# Shaping an antibody around an S100 arginine

An arginine on one helix of protein S100 sat in the middle of this binding site, touched by both chains of the starting antibody Fv. Around it lay a mix of hydrophobic and charged side chains.

Target sequence: MAKMSSPTETERCIESLIAVFQKYAGKDGNKTNLSKTEFLSFMNTELAAFTKSQKDAGVLDRMMKRLDVNSDGQLDFQEFLNLIGGLAVACHESLTSSRKFI

Starting antibody: VH: QVQLVQSGAEVKKPGSSVKVSCKASGGSFVLDVIHWVRQAPGQGLEWIGRILVLAGKANYNQKFKGRATITADKSTSTAYMELSSLRSEDTAVYYCARESLVGPGSDVYWGQGTLVTVSS VL: QIQLTQSPSSLSASVGDRVTITCSASSSDSDIYWYQQKPGKAPKAWIYYGTNLVSGVPSRFSGSGSGTDYTLTISSLQPEDFATYYCQQEYGTLWTFGGGTKVEIK

Co-folded model of the target and the binder:
Amino acid sequence: MAKMSSPTETERCIESLIAVFQKYAGKDGNKTNLSKTEFLSFMNTELAAFTKSQKDAGVLDRMMKRLDVNSDGQLDFQEFLNLIGGLAVACHESLTSSRKFI
Amino acid sequence: QVQLVQSGAEVKKPGSSVKVSCKASGGSFVLDVIHWVRQAPGQGLEWIGRILVLAGKANYNQKFKGRATITADKSTSTAYMELSSLRSEDTAVYYCARESLVGPGSDVYWGQGTLVTVSS
Amino acid sequence: QIQLTQSPSSLSASVGDRVTITCSASSSDSDIYWYQQKPGKAPKAWIYYGTNLVSGVPSRFSGSGSGTDYTLTISSLQPEDFATYYCQQEYGTLWTFGGGTKVEIK
């Protein structure tokens, strides 16, 4: 993504999501996708509180399998954004319904 | 409490289409994976496909690709399965089943089933 | 592609009997579920990940196995256990069911 001059707050959020994805993707040579290992690292580092709250050792494996719509064993940027968007919607729902999610 | 409520029984003629609905309550629908499974009289369970709600993307059993369409409406928390070009062998009970991107692996919930009868 | 071979297809047993049902998968990726289904009812999740009982399932049920071969066992059959049991594998985005095992009263 081209760097924006004087980015708005939303543009900064978009840039940050791209940067986080790129920080974890490609340690095994494929910079466009997250491997299973890279996904686990991302979840345990960037979403650690959420991951611990699930109380299920297999949650990350299931999450990756279910998010991997094209069944290639890796998560591309679109699949990564799908997770982030779903979590954001779920968090927003909990705030409007007095239901705690994270 | 997680619940799935499906639309009522339908009688259809060969060559027509049917659209079965599955309304979810409880949990967070945006994080759901909704599966569709059918069971012909006296037969076993047959997977049709699934939808990842947050992505709006469906995956299908190859047997049904081209005839089945699975969709979801986030505003009503409802998933749909439409089967076209119906034949007598499509007579079955159609189930929706719900699992989530999050939560325990034991949490697979089923709707009550919708009988679709195809006869001339 | 992914296939589950479930055996036997049916069996007759008496209350108190030990019942064993087997499921063989064509792939060793073992997200194996077992479901119980009673006539006219939707299936219920019974065992997940091959060995773990769903909450509320009686302890007379057990799951075992690894790789491609899995077993559901009822140590002492009770009247409420007469049902059809299905194994199921989740492989990637796909679900595959075994053919089912109908457990009938003798």

Every structure and every effect on binding here was a computational prediction, not a measurement. Each mutant was built on the baseline, the best design so far, and compared with it. Numbering runs sequentially along each chain, and residues without a heavy-chain or light-chain label belong to the target.

## The third heavy-chain loop

The mutant with heavy-chain P to E at position 104, modelled with the target, seemed no different as a binder. The proline had only grazed D56 and R62, and the glutamate found no steady partner. The baseline stayed.

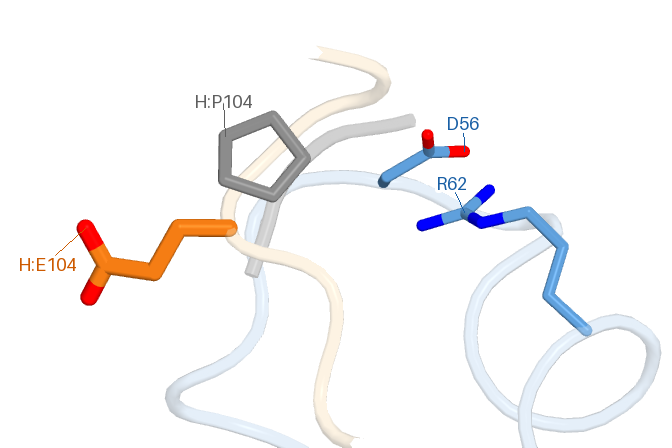
Heavy-chain P to E at position 104 near D56 and R62, with the old side chain gray, the new one orange and target residues blue. Here and below, any dashes link polar atoms that lie close in one sampled model; the text goes by what most predictions agree on, which may be fewer bonds.

With heavy-chain E to Q at position 99, predicted binding was enhanced. Glutamine still rested against R66 but gave up the salt bridge. Burying a charge means stripping away its water, a cost this bridge may not have repaid. The mutation was carried forward.

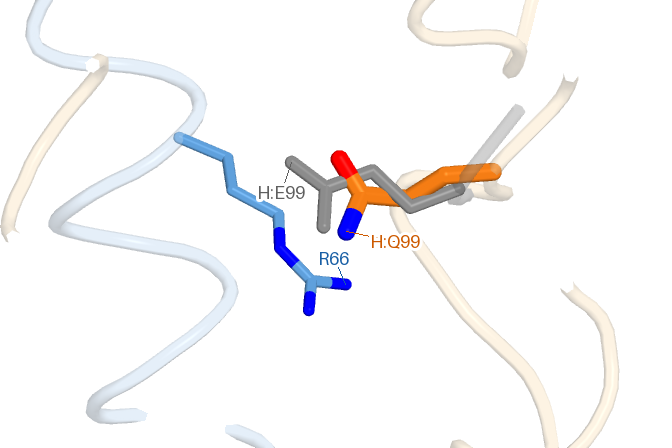
Heavy-chain E to Q at position 99, beside R66.

## The hydrophobic surface beside the arginine

After heavy-chain L to H at position 54, predicted affinity fell sharply. Leucine had lain against L67 and N82, whereas the mutant could not be placed with confidence. A polar ring may have suited this partly greasy spot poorly.

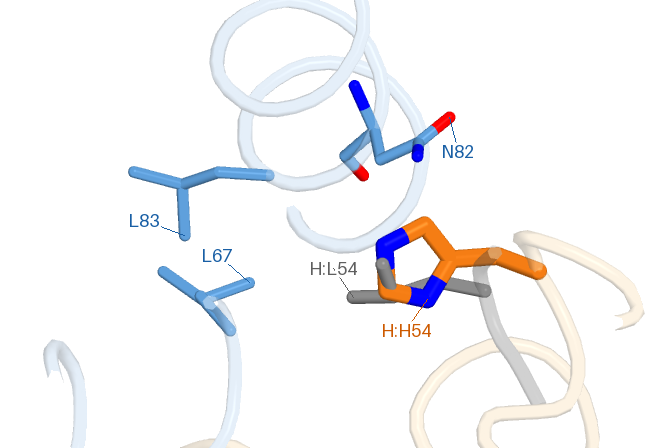
Heavy-chain L to H at position 54, with L67, N82 and L83.

Heavy-chain A to L at position 55, paired with light-chain E to A at position 90, underperformed the baseline in the prediction. Leucine reached E79 and N82, where alanine had only brushed N82, but the light-chain salt bridge to R66 vanished. That loss plausibly outweighed the added packing.

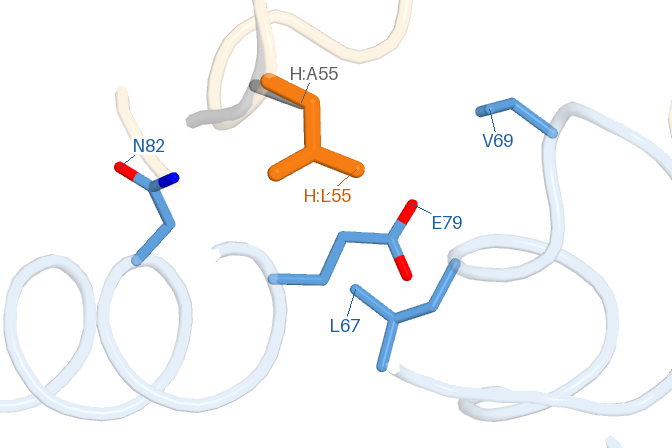
Heavy-chain A to L at position 55, with L67, V69, E79 and N82.

The mutant combining heavy-chain S to W at position 100 and V to L at position 102 was modelled as a weaker binder. Tryptophan kept the backbone hydrogen bond to R66 and reached A90, while leucine traded F50 for M63 and L87. Contacts with Q54, L67 and G86 were lost elsewhere, suggesting that the extra bulk disturbed the fit.

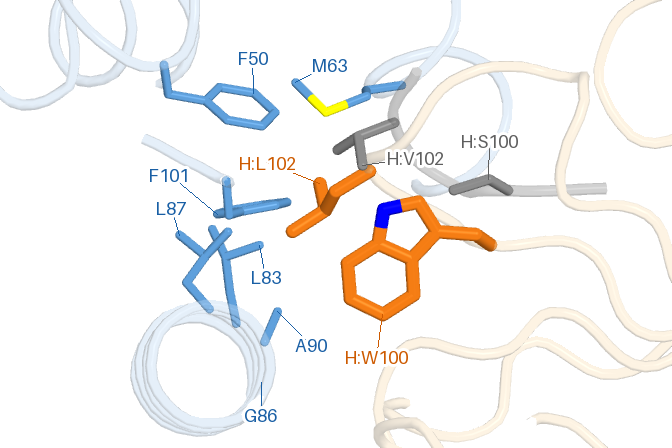
Heavy-chain S to W at position 100 and V to L at position 102, with F50, M63, L87 and A90.

With heavy-chain V to L at position 33 and V to N at position 102, predicted binding improved. Leucine reached R66, where valine had lacked a steady contact in the baseline. Asparagine kept F50, added M63 and hydrogen-bonded to Q54, which lost its bond to heavy-chain G103. Either mutation could have helped, and both joined the baseline.

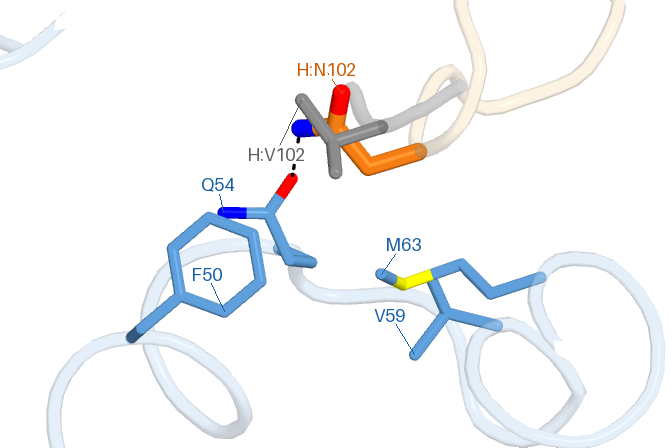
Heavy-chain V to N at position 102, with F50, Q54, V59 and M63.

## Along the helix from R62 toward V69

Following heavy-chain L to W at position 52 and light-chain Y to V at position 49, computed affinity dropped steeply. Tryptophan kept L67 but exchanged V69 for N82. Valine hardly reached R62, which tyrosine had both leaned on and hydrogen-bonded. Crowding at one site or a gap at the other could have been responsible.

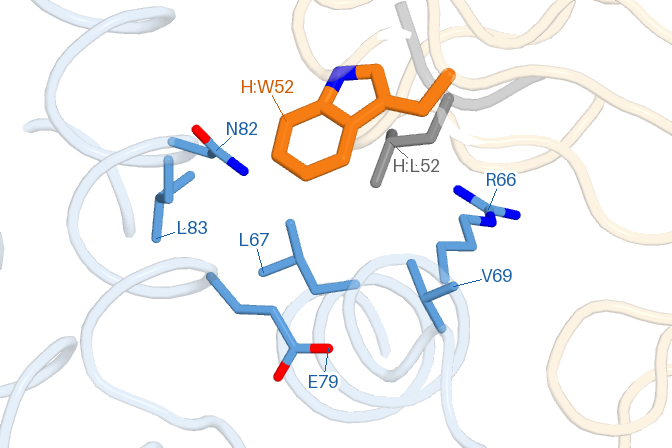
Heavy-chain L to W at position 52, with L67, V69, N82 and L83.

Heavy-chain R to Y at position 50 with N to W at position 59 was predicted to fall far short of the baseline. The original residues had hydrogen-bonded to the backbone of R66 and V69, respectively. Tyrosine made no lasting contact and tryptophan merely rested on V69, so aromatic bulk seemed a poor substitute for those bonds.

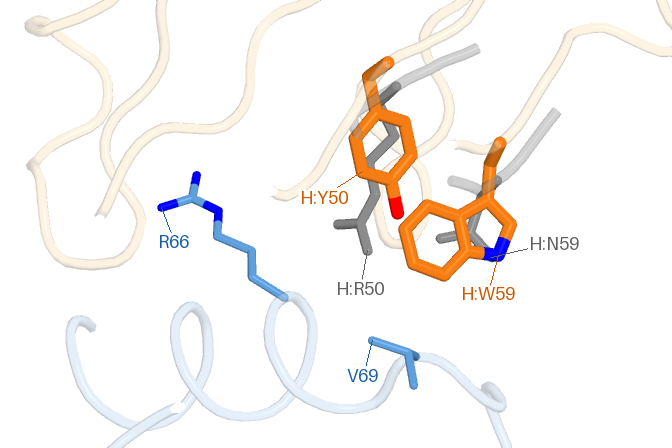
Heavy-chain R to Y at position 50 and N to W at position 59, with R66 and V69.

## The helix carrying N82 and G86

The mutant with heavy-chain L to V at position 31 and light-chain E to Y at position 90 was modelled as a far weaker binder. Leucine had covered G86, L87 and A90, and glutamate had formed a salt bridge with R66. No reliable pose emerged, so contacts could not show which mutation mattered more.

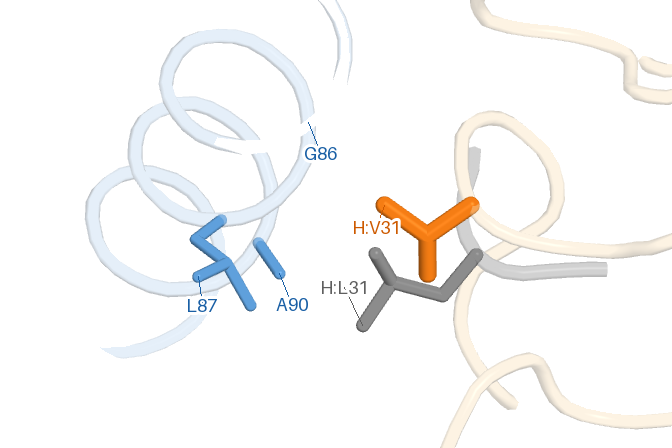
Heavy-chain L to V at position 31, laid onto the earlier design's pose, with G86, L87 and A90.

With heavy-chain A to F at position 55 and Q to I at position 99, predicted binding strengthened. Where alanine had skimmed N82, phenylalanine spread across L67, V69, E79 and N82. Isoleucine stayed against R66, whose long carbon stem can accept a nonpolar neighbour. The ring's coverage was a plausible contributor, though it was not tested alone. Both mutations entered the baseline.

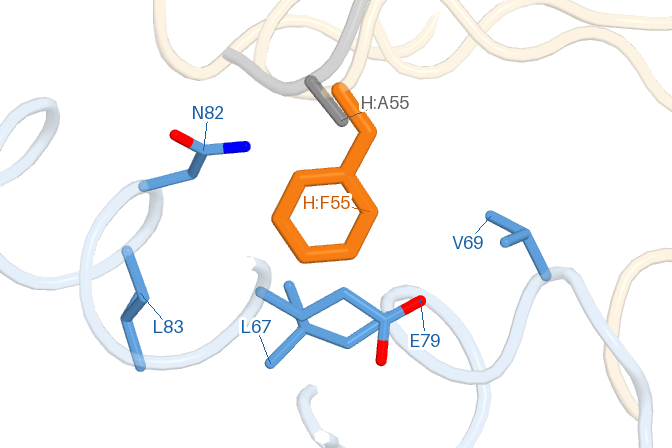
Heavy-chain A to F at position 55, with L67, V69, E79, N82 and L83.

## The rim of the site

After light-chain D to E at position 29 and Y to D at position 49, expected affinity decreased greatly. Position 29 remained at the fringe of K65. The new aspartate replaced tyrosine's packing and hydrogen bond on R62 with a salt bridge, but sat close to D56, which probably repelled it. Heavy-chain N102 also lost its bond to Q54.

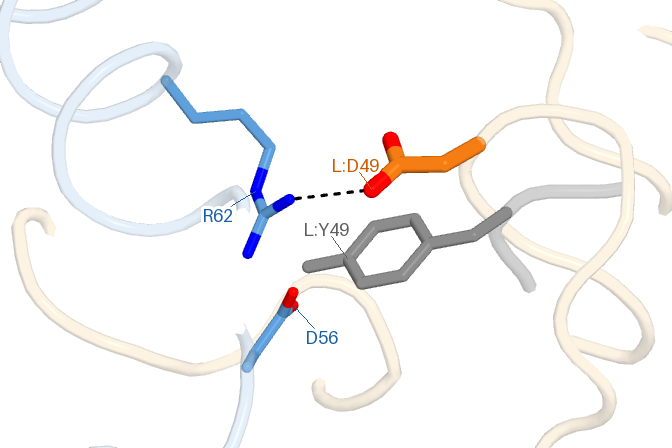
Light-chain Y to D at position 49, with D56 and R62.

Heavy-chain V to Y at position 30 with N to I at position 59 badly underperformed the baseline in the prediction. Tyrosine kept V89 but lost G86, and isoleucine touched V69 without bonding to its backbone. Both replacements for heavy-chain N59 had now dropped that bond and fared poorly, though each alongside another mutation.

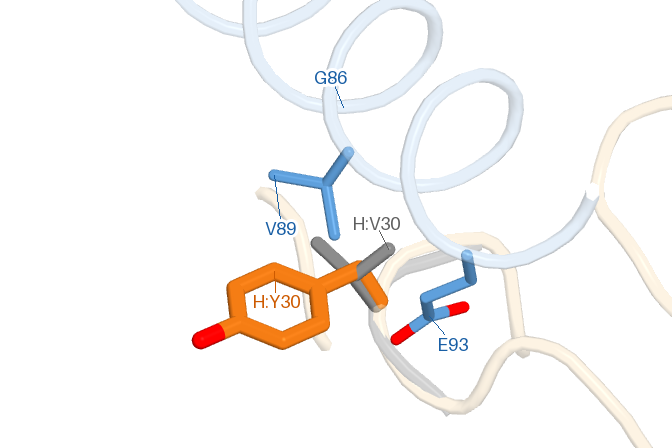
Heavy-chain V to Y at position 30, with G86, V89 and E93.

## Packing across the helices

The mutant carrying heavy-chain F to V at position 55 and light-chain Y to W at position 49 appeared, when modelled, to bind much more weakly. Valine retained only N82 from the ring's patch. Tryptophan lay against D56 and R62 but lacked tyrosine's hydrogen bond. Both losses may have counted.

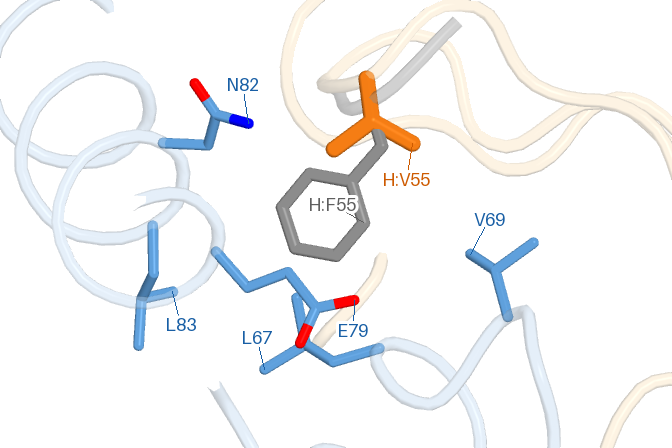
Heavy-chain F to V at position 55, with L67, V69, E79, N82 and L83.

With heavy-chain F to A at position 55 and N to I at position 102, predicted binding was diminished. Alanine left L67, V69 and E79 behind and scarcely met N82. Isoleucine kept F50 and found F101, but gave up M63 and the side-chain bond to Q54. The new greasy contact apparently did not compensate.

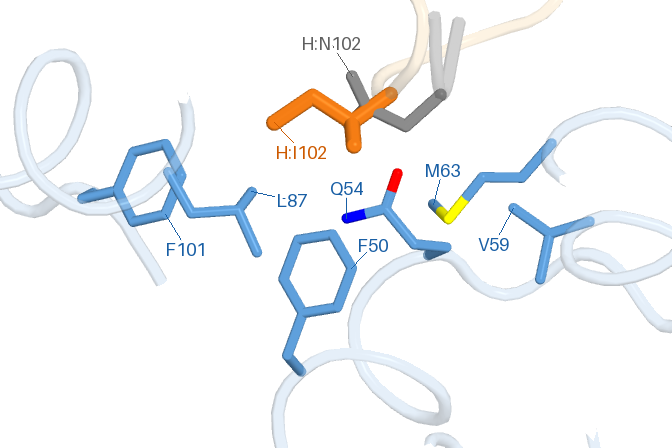
Heavy-chain N to I at position 102, with F50, Q54, M63 and F101.

Following heavy-chain L to S at position 31, predicted affinity plunged, and the complex had no trustworthy pose. Leucine had rested on G86, A90 and F101. Glycine and alanine leave a shallow hollow on a helix, which a small polar serine probably could not fill. The shorter valine tried earlier fitted that reading too.

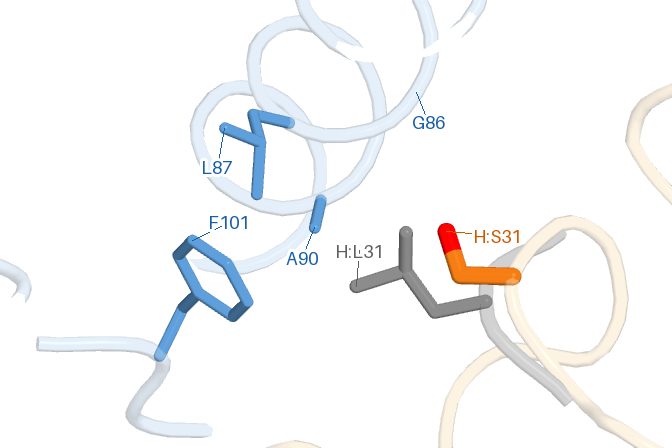
Heavy-chain L to S at position 31, laid onto the earlier design's pose, with G86, L87, A90 and F101.

Heavy-chain L to I at position 54 with F to A at position 55 was predicted to trail the baseline. Isoleucine held N82 but lost L83, and alanine again surrendered the ring's contacts. Thinner packing across this patch was the likely cause.

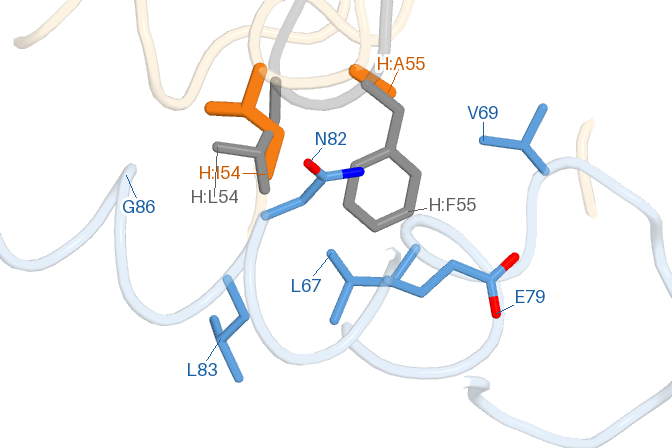
Heavy-chain L to I at position 54 and F to A at position 55, with L67, V69, E79, N82 and L83.

## The whole interface

The best design overall: VH: QVQLVQSGAEVKKPGSSVKVSCKASGGSFVLDLIHWVRQAPGQGLEWIGRILVLFGKANYNQKFKGRATITADKSTSTAYMELSSLRSEDTAVYYCARISLNGPGSDVYWGQGTLVTVSS VL: QIQLTQSPSSLSASVGDRVTITCSASSSDSDIYWYQQKPGKAPKAWIYYGTNLVSGVPSRFSGSGSGTDYTLTISSLQPEDFATYYCQQEYGTLWTFGGGTKVEIK

It was predicted to bind far better than the start. All its mutations were in the heavy chain: V to L at position 33, A to F at position 55, E to I at position 99 (by way of Q), and V to N at position 102.

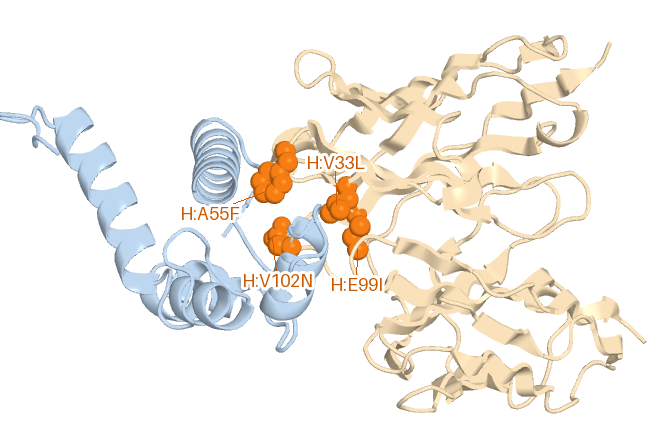
The final complex, with the target pale blue, the antibody pale orange and side chains that differ from the start as orange spheres.

Around R66, the predictions favored uncharged packing from heavy-chain L33 and I99, with a salt bridge retained from light-chain E90. On the hydrophobic surface they favored leucines at heavy-chain positions 31 and 54, each supported by a single mutation. Paired mutations pointed, less directly, to a broad ring at heavy-chain position 55 and leucine at heavy-chain position 52.

The favored designs also kept specific hydrogen bonds: heavy-chain R50 and N59 to the target backbone, heavy-chain N102 to Q54, and light-chain Y49 to R62. The predictions argued against trading those bonds for bulk, making the key leucines smaller or polar, overfilling the third heavy-chain loop, or placing an acid at light-chain position 49, next to the target's D56.